# Editing a nanobody against an archaeal elongation factor-like protein

The target was a translation elongation factor-like protein, or possibly one domain of it, from an unclassified member of Candidatus Micrarchaeota. The binding site spanned several strands and their neighbouring loops, with exposed hydrophobic, polar and charged groups. The binder was a 126-residue nanobody.

Target sequence: MEKTEVGKVFNYFAKIGVAAINLTGDLKAGNRIYVESSEPFEQTVESMQIEHETVREAKAGDGIGMKMAKPCHKGNRIYKIVE

Starting nanobody: QVQLQESGGGLVQAGGSLTLSCAVSGLTGSIDAYGWFRQAPGKEREFVAAIIVSDGDTYYTDSVKGRFTISRDNAKNTVFLQMNSLKPEDTAVYYCAAKAKLRGLVLIGFRYSAYWGQGTQVTVSS

Here is the predicted structure of the unmutated complex.
Amino acid sequence: MEKTEVGKVFNYFAKIGVAAINLTGDLKAGNRIYVESSEPFEQTVESMQIEHETVREAKAGDGIGMKMAKPCHKGNRIYKIVE
Amino acid sequence: QVQLQESGGGLVQAGGSLTLSCAVSGLTGSIDAYGWFRQAPGKEREFVAAIIVSDGDTYYTDSVKGRFTISRDNAKNTVFLQMNSLKPEDTAVYYCAAKAKLRGLVLIGFRYSAYWGQGTQVTVSS
Repeated sequence: MEKTEVGKVFNYFAKIGVAAINLTGDLKAGNRIYVESSEPFEQTVESMQIEHETVREAKAGDGIGMKMAKPCHKGNRIYKIVE
Repeated sequence: QVQLQESGGGLVQAGGSLTLSCAVSGLTGSIDAYGWFRQAPGKEREFVAAIIVSDGDTYYTDSVKGRFTISRDNAKNTVFLQMNSLKPEDTAVYYCAAKAKLRGLVLIGFRYSAYWGQGTQVTVSS
């Protein structure tokens, strides 16, 4: 599996299942990501929020909110899976 | 009002080093993060590096990892970008950015709520 690091989790809000992620690479809806948590998992990016607005694309230097399939924590790295 | 002034740009040969500085003045509130962006001719401004004020954590775009280091001098309100092993592809105008603290879930996020400097030119000759 080829993957490129695109961000790190800054915070995780367990009640709503949302991670706040600081991006260092670009991300789009439809991308597959690998979350390097204590129990690593993959998911598809379905939507992202920037300042409470839903976006389908985000760039390096953006801070985003994203619904996560499983829990994660501050410092967990996010990778985009390269086809 | 927050003002950012970059300096330290110039002409350098490939493989060389430069240190960029960003003097920050006019702080009237909390700043969450400082960053460096760059813009090459005909291209959009792109993220290079960021440092989080609260914990000092750093972030880098993939193409500069291991070569560039962002840092701060809190006493002088100055942000630095140490650039080593420079390549012609690093040629750009470099901009300092400060992200003001807003409400929300993230500490970086320069898209909507950042103050920007006027830029300093870095030219790397092959």

All structures and binding effects here were computed, and only experiments could confirm them. Each round edited the incumbent, the best design so far. Numbering runs sequentially along each chain, without an antibody scheme. Edited residues are the binder's, and the partners they touch are the target's.

## CDR3 against the target's strands

Round 1 made Leu102→Ile + Arg103→Leu + Leu107→Ile. Leu102 grazed target Glu51, Arg103 had no lasting partner, and Leu107 rested on Phe10. Predicted binding weakened relative to the incumbent. Ile107 kept Phe10 and added Gly63 while the other positions changed little, so the contacts did not explain the loss.

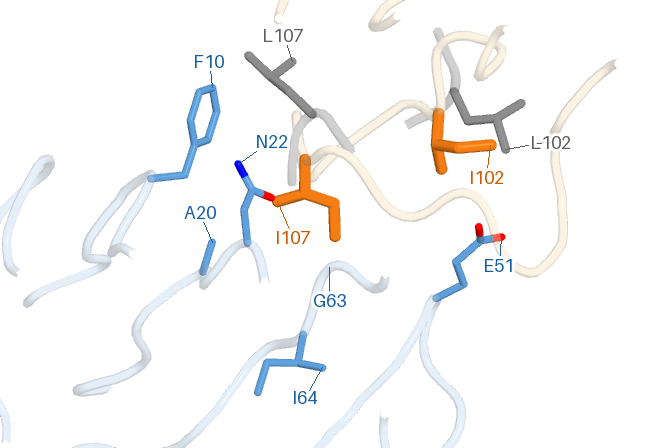
Leu107→Ile and Leu102→Ile near target Phe10, Glu51 and Gly63, with old side chains gray, new ones orange and target residues blue. Each close-up shows one of several predicted models, with close polar atoms joined by dashes; the text goes by what most predictions agree on, which may be fewer bonds.

Round 2 tried Leu105→Gly + Ile108→Val. Leu105 lay against target Phe13, and Ile108 against Asn22 and Gly61. The pair appeared to compromise modelled binding. Val108 made backbone hydrogen bonds to Asn22 and Gly63, but Gly105 touched nothing steadily and binder Tyr112 left Glu51. Lost packing and a floppier loop may have outweighed the new bonds.

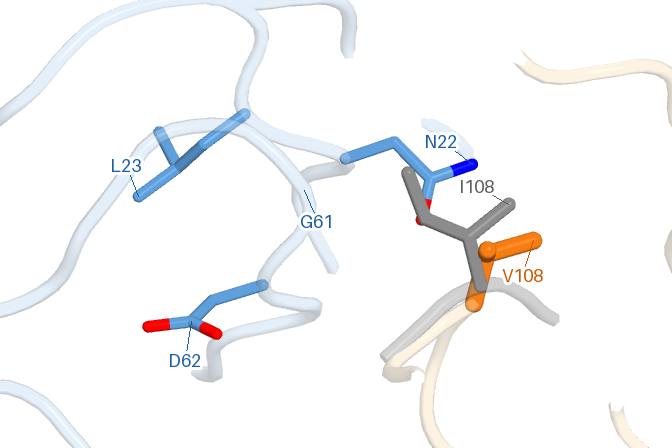
Ile108→Val beside target Asn22, Gly61 and Asp62.

Round 3 combined Val106→Tyr + Leu107→Met + Arg111→Lys. Val106 brushed target Phe10 and Asn22, Leu107 sat on Phe10, and Arg111 formed a salt bridge with Asp62. Predicted recognition of the target was poorer. Met107 retained Phe10 and Tyr106 reached Ala20 and Gly63 through Gly65, but Lys111 lost the bridge. Lysine may have lacked the reach and geometry of arginine's guanidinium group.

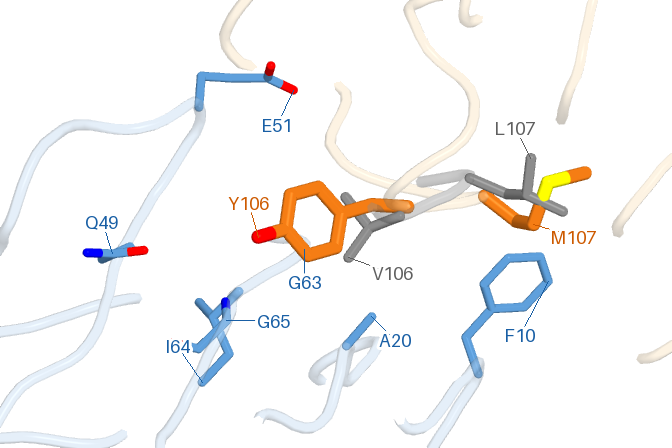
Val106→Tyr and Leu107→Met near target Phe10, Ala20 and Ile64.

## CDR2 and CDR3 around target Asn22 and Gly61

Round 4 made Asp57→Ala + Tyr59→Pro in CDR2. Asp57 paired with target Lys8, while Tyr59 lay across Lys8, Asn22 and Thr24 and hydrogen-bonded to Asn22. With these edits, affinity was expected to fall steeply. No reliable complex emerged, plausibly because both a charge pair and a broad aromatic contact were removed.

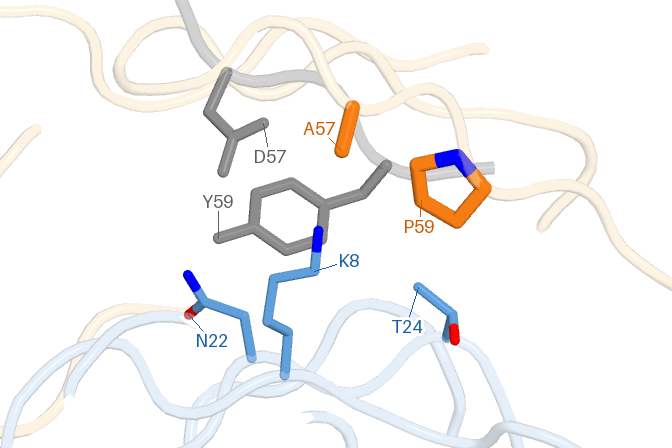
Tyr59→Pro and Asp57→Ala near target Lys8, Asn22 and Thr24.

Round 5 applied Ile108→Val + Arg111→Val, altering the packing on target Asn22 and Gly61 and the bridge to Asp62. What followed for predicted binding was severe impairment. The binder's placement became uncertain, and valine's inability to form a salt bridge was a likely contributor.

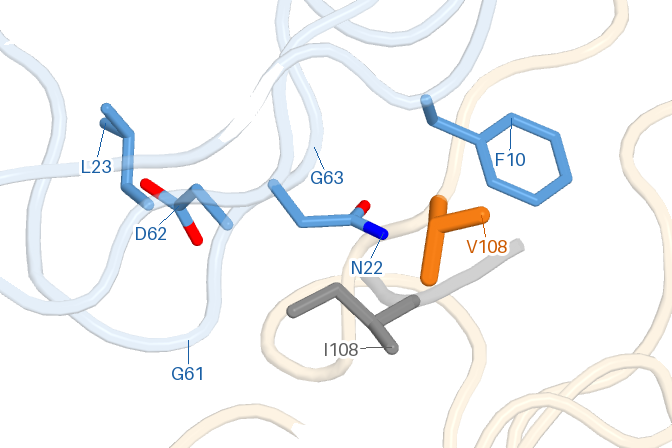
Ile108→Val among target Phe10, Asn22 and Gly61.

Round 6 tested Tyr59→Asn + Leu107→Glu + Gly109→Ser. Tyr59 covered target Asn22, Leu107 met Phe10, and Gly109 skimmed Gly61, Asp62 and Gly63. Computed binding weakened greatly, leaving no trustworthy arrangement. Losing the ring, placing a charge by Phe10 or crowding the glycine site could each have mattered.

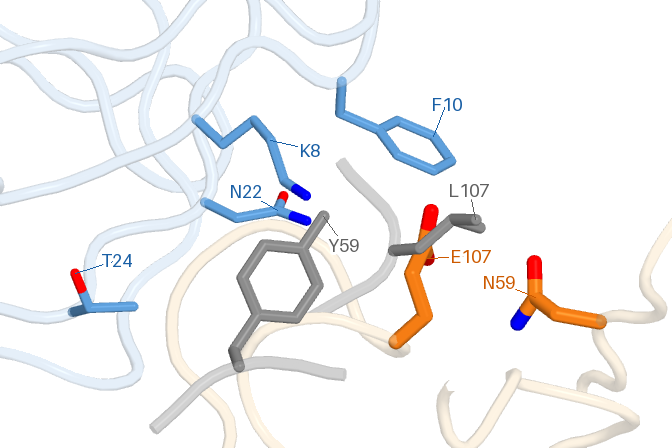
Leu107→Glu and Tyr59→Asn near target Lys8, Phe10 and Asn22.

Round 7 paired Asp55→Phe + Tyr59→Phe. Asp55 bridged to target Lys74, and Tyr59 hydrogen-bonded to Asn22. The edits appeared to compromise predicted binding badly, and the pose was unresolved. Phenylalanine could supply neither the charge nor the hydroxyl, suggesting that aromatic bulk was not enough.

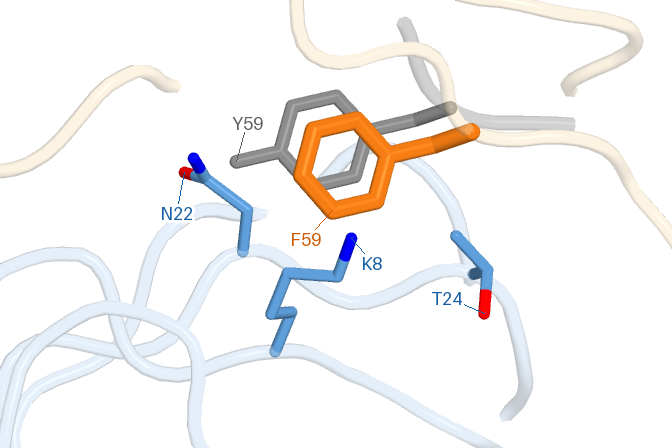
Tyr59→Phe beside target Lys8, Asn22 and Thr24.

Round 8 made Tyr59→Asp + Val106→Trp, replacing the ring over target Lys8, Asn22 and Thr24 and a light touch on Phe10 and Asn22. Modelled recognition was far poorer, with no dependable docking. Aspartate was probably too short to replace tyrosine, and tryptophan may have crowded CDR3.

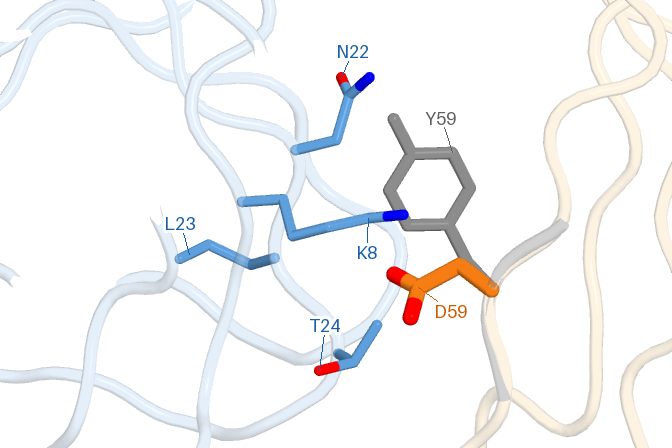
Tyr59→Asp laid onto the earlier design's pose, near target Lys8, Asn22 and Thr24.

Round 9 introduced Asp55→Tyr + Gly109→Pro. Asp55 held target Lys74, and Gly109 ran alongside Gly61 through Gly63. Affinity was expected to drop sharply. No convincing complex formed, perhaps because the salt bridge was gone or because proline restricted the loop's backbone.

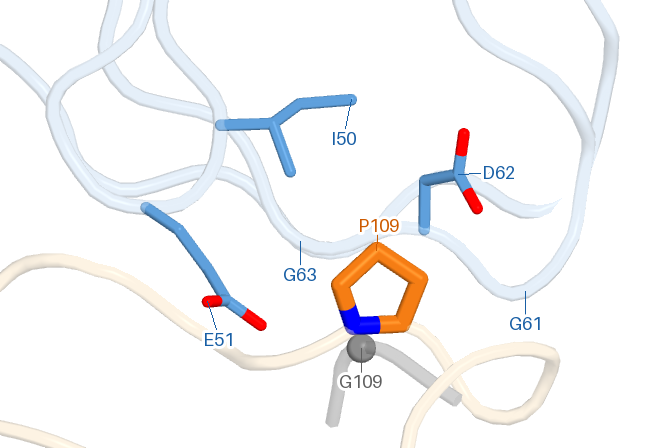
Gly109→Pro near target Gly61, Asp62 and Gly63.

Round 10 brought Tyr59→Asp + Arg111→Glu to the contacts with target Asn22 and Asp62. The predicted consequence was a major impairment, with the orientation left uncertain. Besides the missing ring, glutamate would probably have repelled the aspartate that arginine attracted.

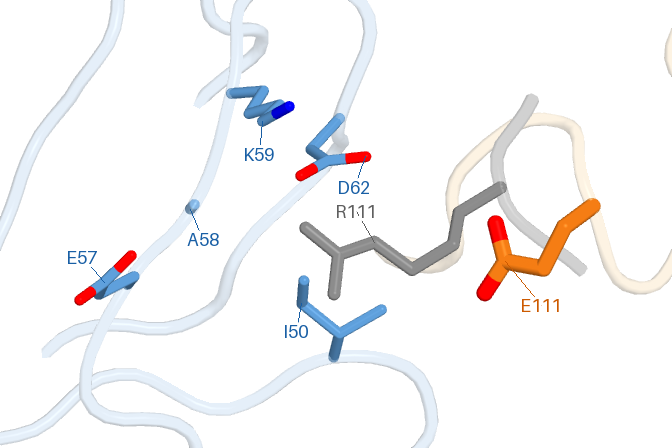
Arg111→Glu laid onto the earlier design's pose, near target Lys59 and Asp62.

## The rim and the patch at target Phe10

Round 11 tried Ile52→Ser + Ser113→His. Ile52 only grazed target Asn22, and Ser113 had no regular partner. Predicted binding improved, making this the incumbent. Neither new residue touched the target steadily, and binder Ile108 lost its packing on Gly61, so the contacts left the gain unexplained.

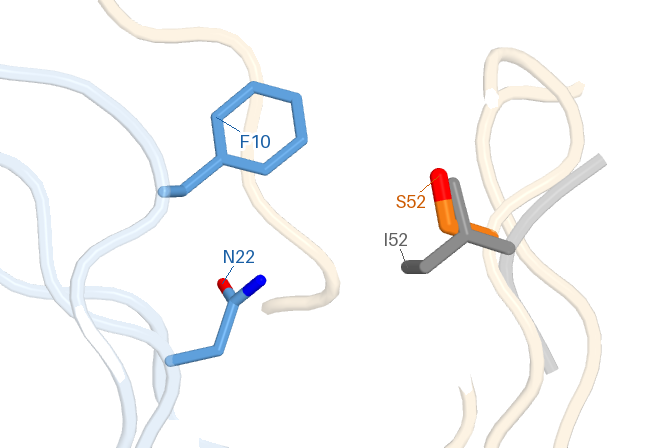
Ile52→Ser near target Phe10 and Asn22.

Round 12 made Val106→Ser + Leu107→Asn. Val106 brushed target Phe10, while Leu107 now packed against Phe10, Ala20, Gly63 and Ile64. The pair appeared to boost computed binding and was carried forward. Ser106 settled on Phe10, while Asn107 made only light contacts. Binder Arg111 added packing on target Asp62, and Tyr112 gained a hydrogen bond to Glu53. The smaller, polar pair may have let the rest of CDR3 seat better.

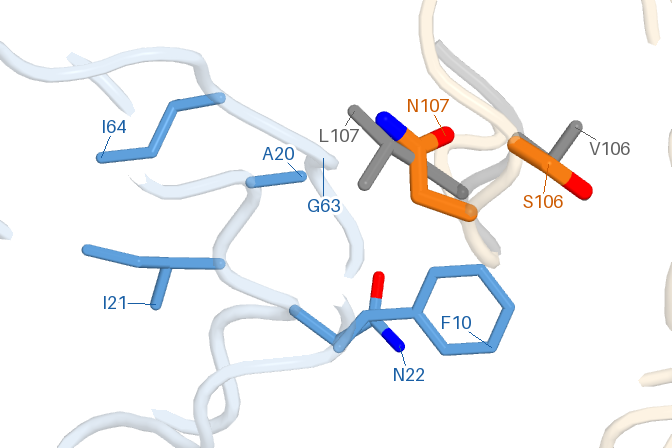
Leu107→Asn and Val106→Ser near target Phe10, Ala20 and Asn22.

## CDR3 at target Glu51 and the neighbouring contacts

Round 13 combined Gly29→Phe + Ser52→Ile + Tyr112→Arg. The first two positions had no steady partners, while Tyr112 lay on target Ile50 and Glu51 and hydrogen-bonded to Glu53. Predicted recognition was poorer. Ile52 grazed Asn22, Arg112 kept Ile50 and bridged to Glu53, and binder His113 bonded to Glu51. These contacts offered no clear cause, although Phe29, away from the target, might have disturbed CDR1.

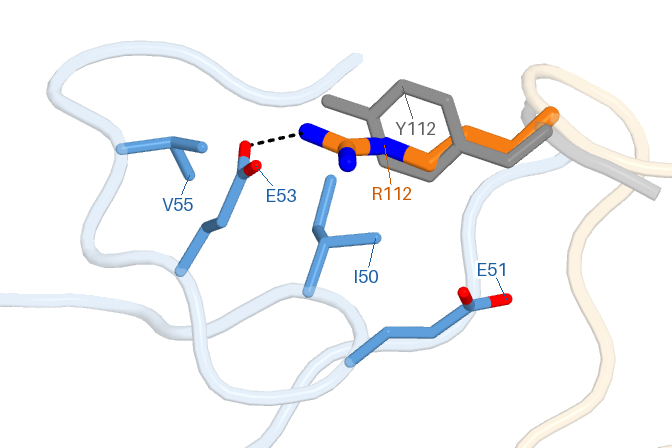
Tyr112→Arg beside target Ile50, Glu51 and Glu53.

Round 14 applied Tyr59→Lys + Phe110→Lys + Tyr112→Gly. Tyr59 covered target Asn22, the backbone of Phe110 bonded to that of Gly61, and Tyr112 met Ile50, Glu51 and Glu53. Affinity was expected to fall a long way. No credible pose remained, plausibly because stripping out these rings removed packing on both sides of the site.

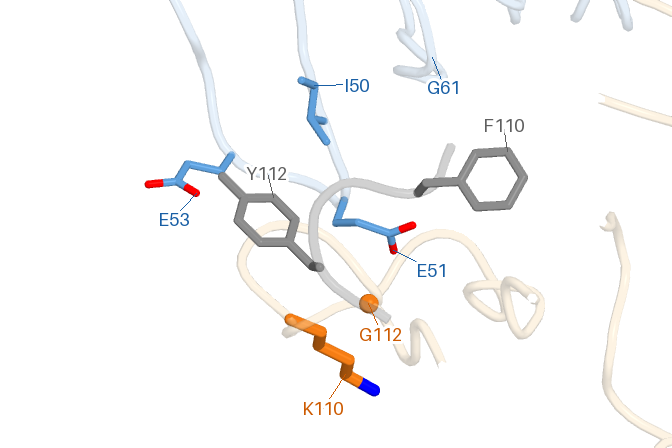
Tyr112→Gly and Phe110→Lys laid onto the earlier design's pose, near target Ile50, Glu51 and Gly61.

Round 15 tested Leu105→Lys + Asn107→Phe + Gly109→Asn. Leu105 packed against target Phe13 and Ala20, Asn107 brushed Phe10, Asn22 and Gly63, and Gly109 skimmed Gly61 through Gly63. Predicted binding was heavily impaired. Phe107 gained packing on Ala20, Gly63 and Ile64, but Lys105 and Asn109 made only glancing contacts, and binder Tyr112 lost its bond to Glu53. The loop may have shifted to accommodate the added bulk and charge.

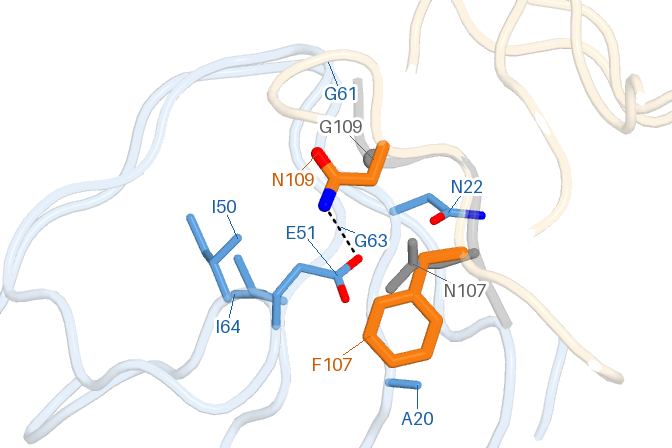
Asn107→Phe and Gly109→Asn near target Ala20, Gly61, Gly63 and Ile64.

Round 16 made Ser52→Ile + Ala100→Pro + Tyr112→Arg. Ser52 and Ala100 lacked steady partners, and Tyr112 met target Ile50, Glu51 and Glu53. Predicted binding improved, and the variant became the incumbent. Arg112 kept Ile50 and bridged to Glu51, while Ile52 grazed Phe10 and Asn22. Binder Ile108 traded Asn22 for Phe10, Leu105 reached Glu51, and Thr61 bonded to the backbone of Thr24, although Arg111 lost some packing.

Round 13 had shared two of these edits, so the difference lay in adding Pro100, omitting Phe29, or both. Pro100 made no steady contact but may have stiffened CDR3 in a useful shape.

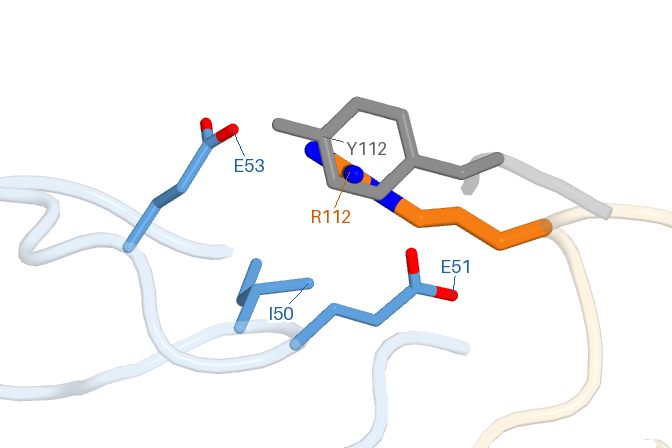
Tyr112→Arg near target Ile50, Glu51 and Glu53.

Round 17 tried Tyr59→Phe + Gly109→Ala. Both old residues hydrogen-bonded to target Asn22, Gly109 through its backbone. The pair appeared to compromise modelled binding severely. Phe59 kept its packing on Lys8, Asn22 and Thr24, yet both hydrogen bonds vanished. Binder Thr58, Thr61 and Ile108 also lost contacts, and new ones from Ser106 and Asn107 apparently did not compensate. A missing hydroxyl and an added methyl may have unsettled the network around Asn22.

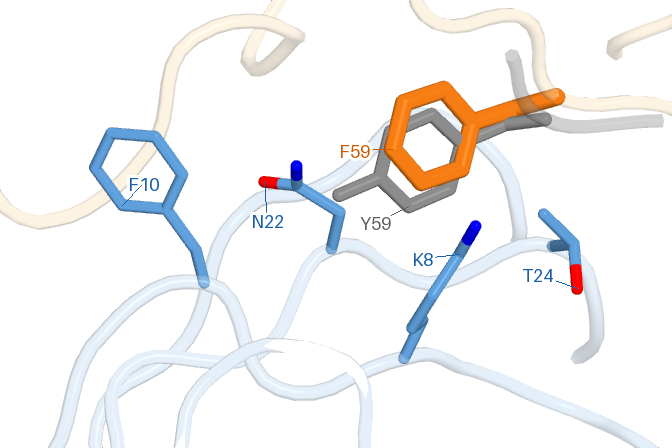
Tyr59→Phe near target Lys8, Phe10, Asn22 and Thr24.

## The whole interface

The best design came from round 16. It carried Ala100→Pro + Val106→Ser + Leu107→Asn + Tyr112→Arg + Ser113→His, with Ile52 restored. It was predicted to bind far better than the start, through a confidently modelled interface.

Final nanobody: QVQLQESGGGLVQAGGSLTLSCAVSGLTGSIDAYGWFRQAPGKEREFVAAIIVSDGDTYYTDSVKGRFTISRDNAKNTVFLQMNSLKPEDTAVYYCAAKPKLRGLSNIGFRRHAYWGQGTQVTVSS

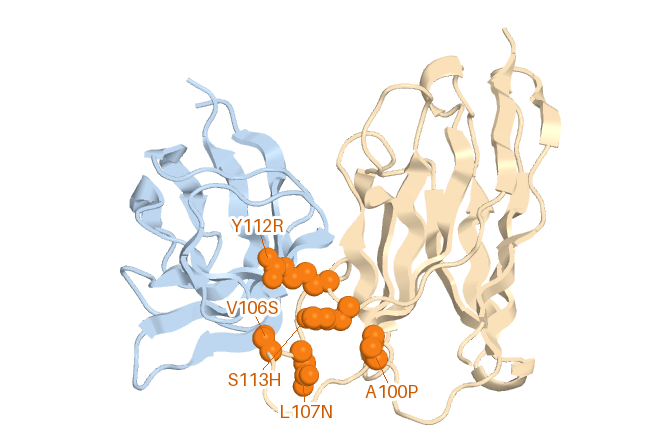
The final complex, with the target pale blue, the binder pale orange and side chains that differ from the start as orange spheres.

Because edits always came in groups, preferences at single positions remained inferences. The predictions favored tyrosine at binder position 59, offering both a ring and a hydroxyl to target Asn22, and glycine at 109, whose backbone bonded to the same residue. Hydrophobic Ile108 covered target Phe10, Ala20, Gly63 and Ile64, while Phe47 and Phe110 flanked Gly61.

They also favored complementary charges. Binder Glu44, Asp55 and Asp57 met target Lys59, Lys74 and Lys8, and binder Lys65, Arg111 and Arg112 met target Glu5, Asp62 and Glu51. His113 added a hydrogen bond to Glu51, and the best loop combined Pro100 and Leu105 with small polar residues at 106 and 107.

The predictions argued against replacing binder Tyr59, Gly109 or Arg111, removing the CDR2 aspartates, or enlarging positions 106 and 107 merely to add packing.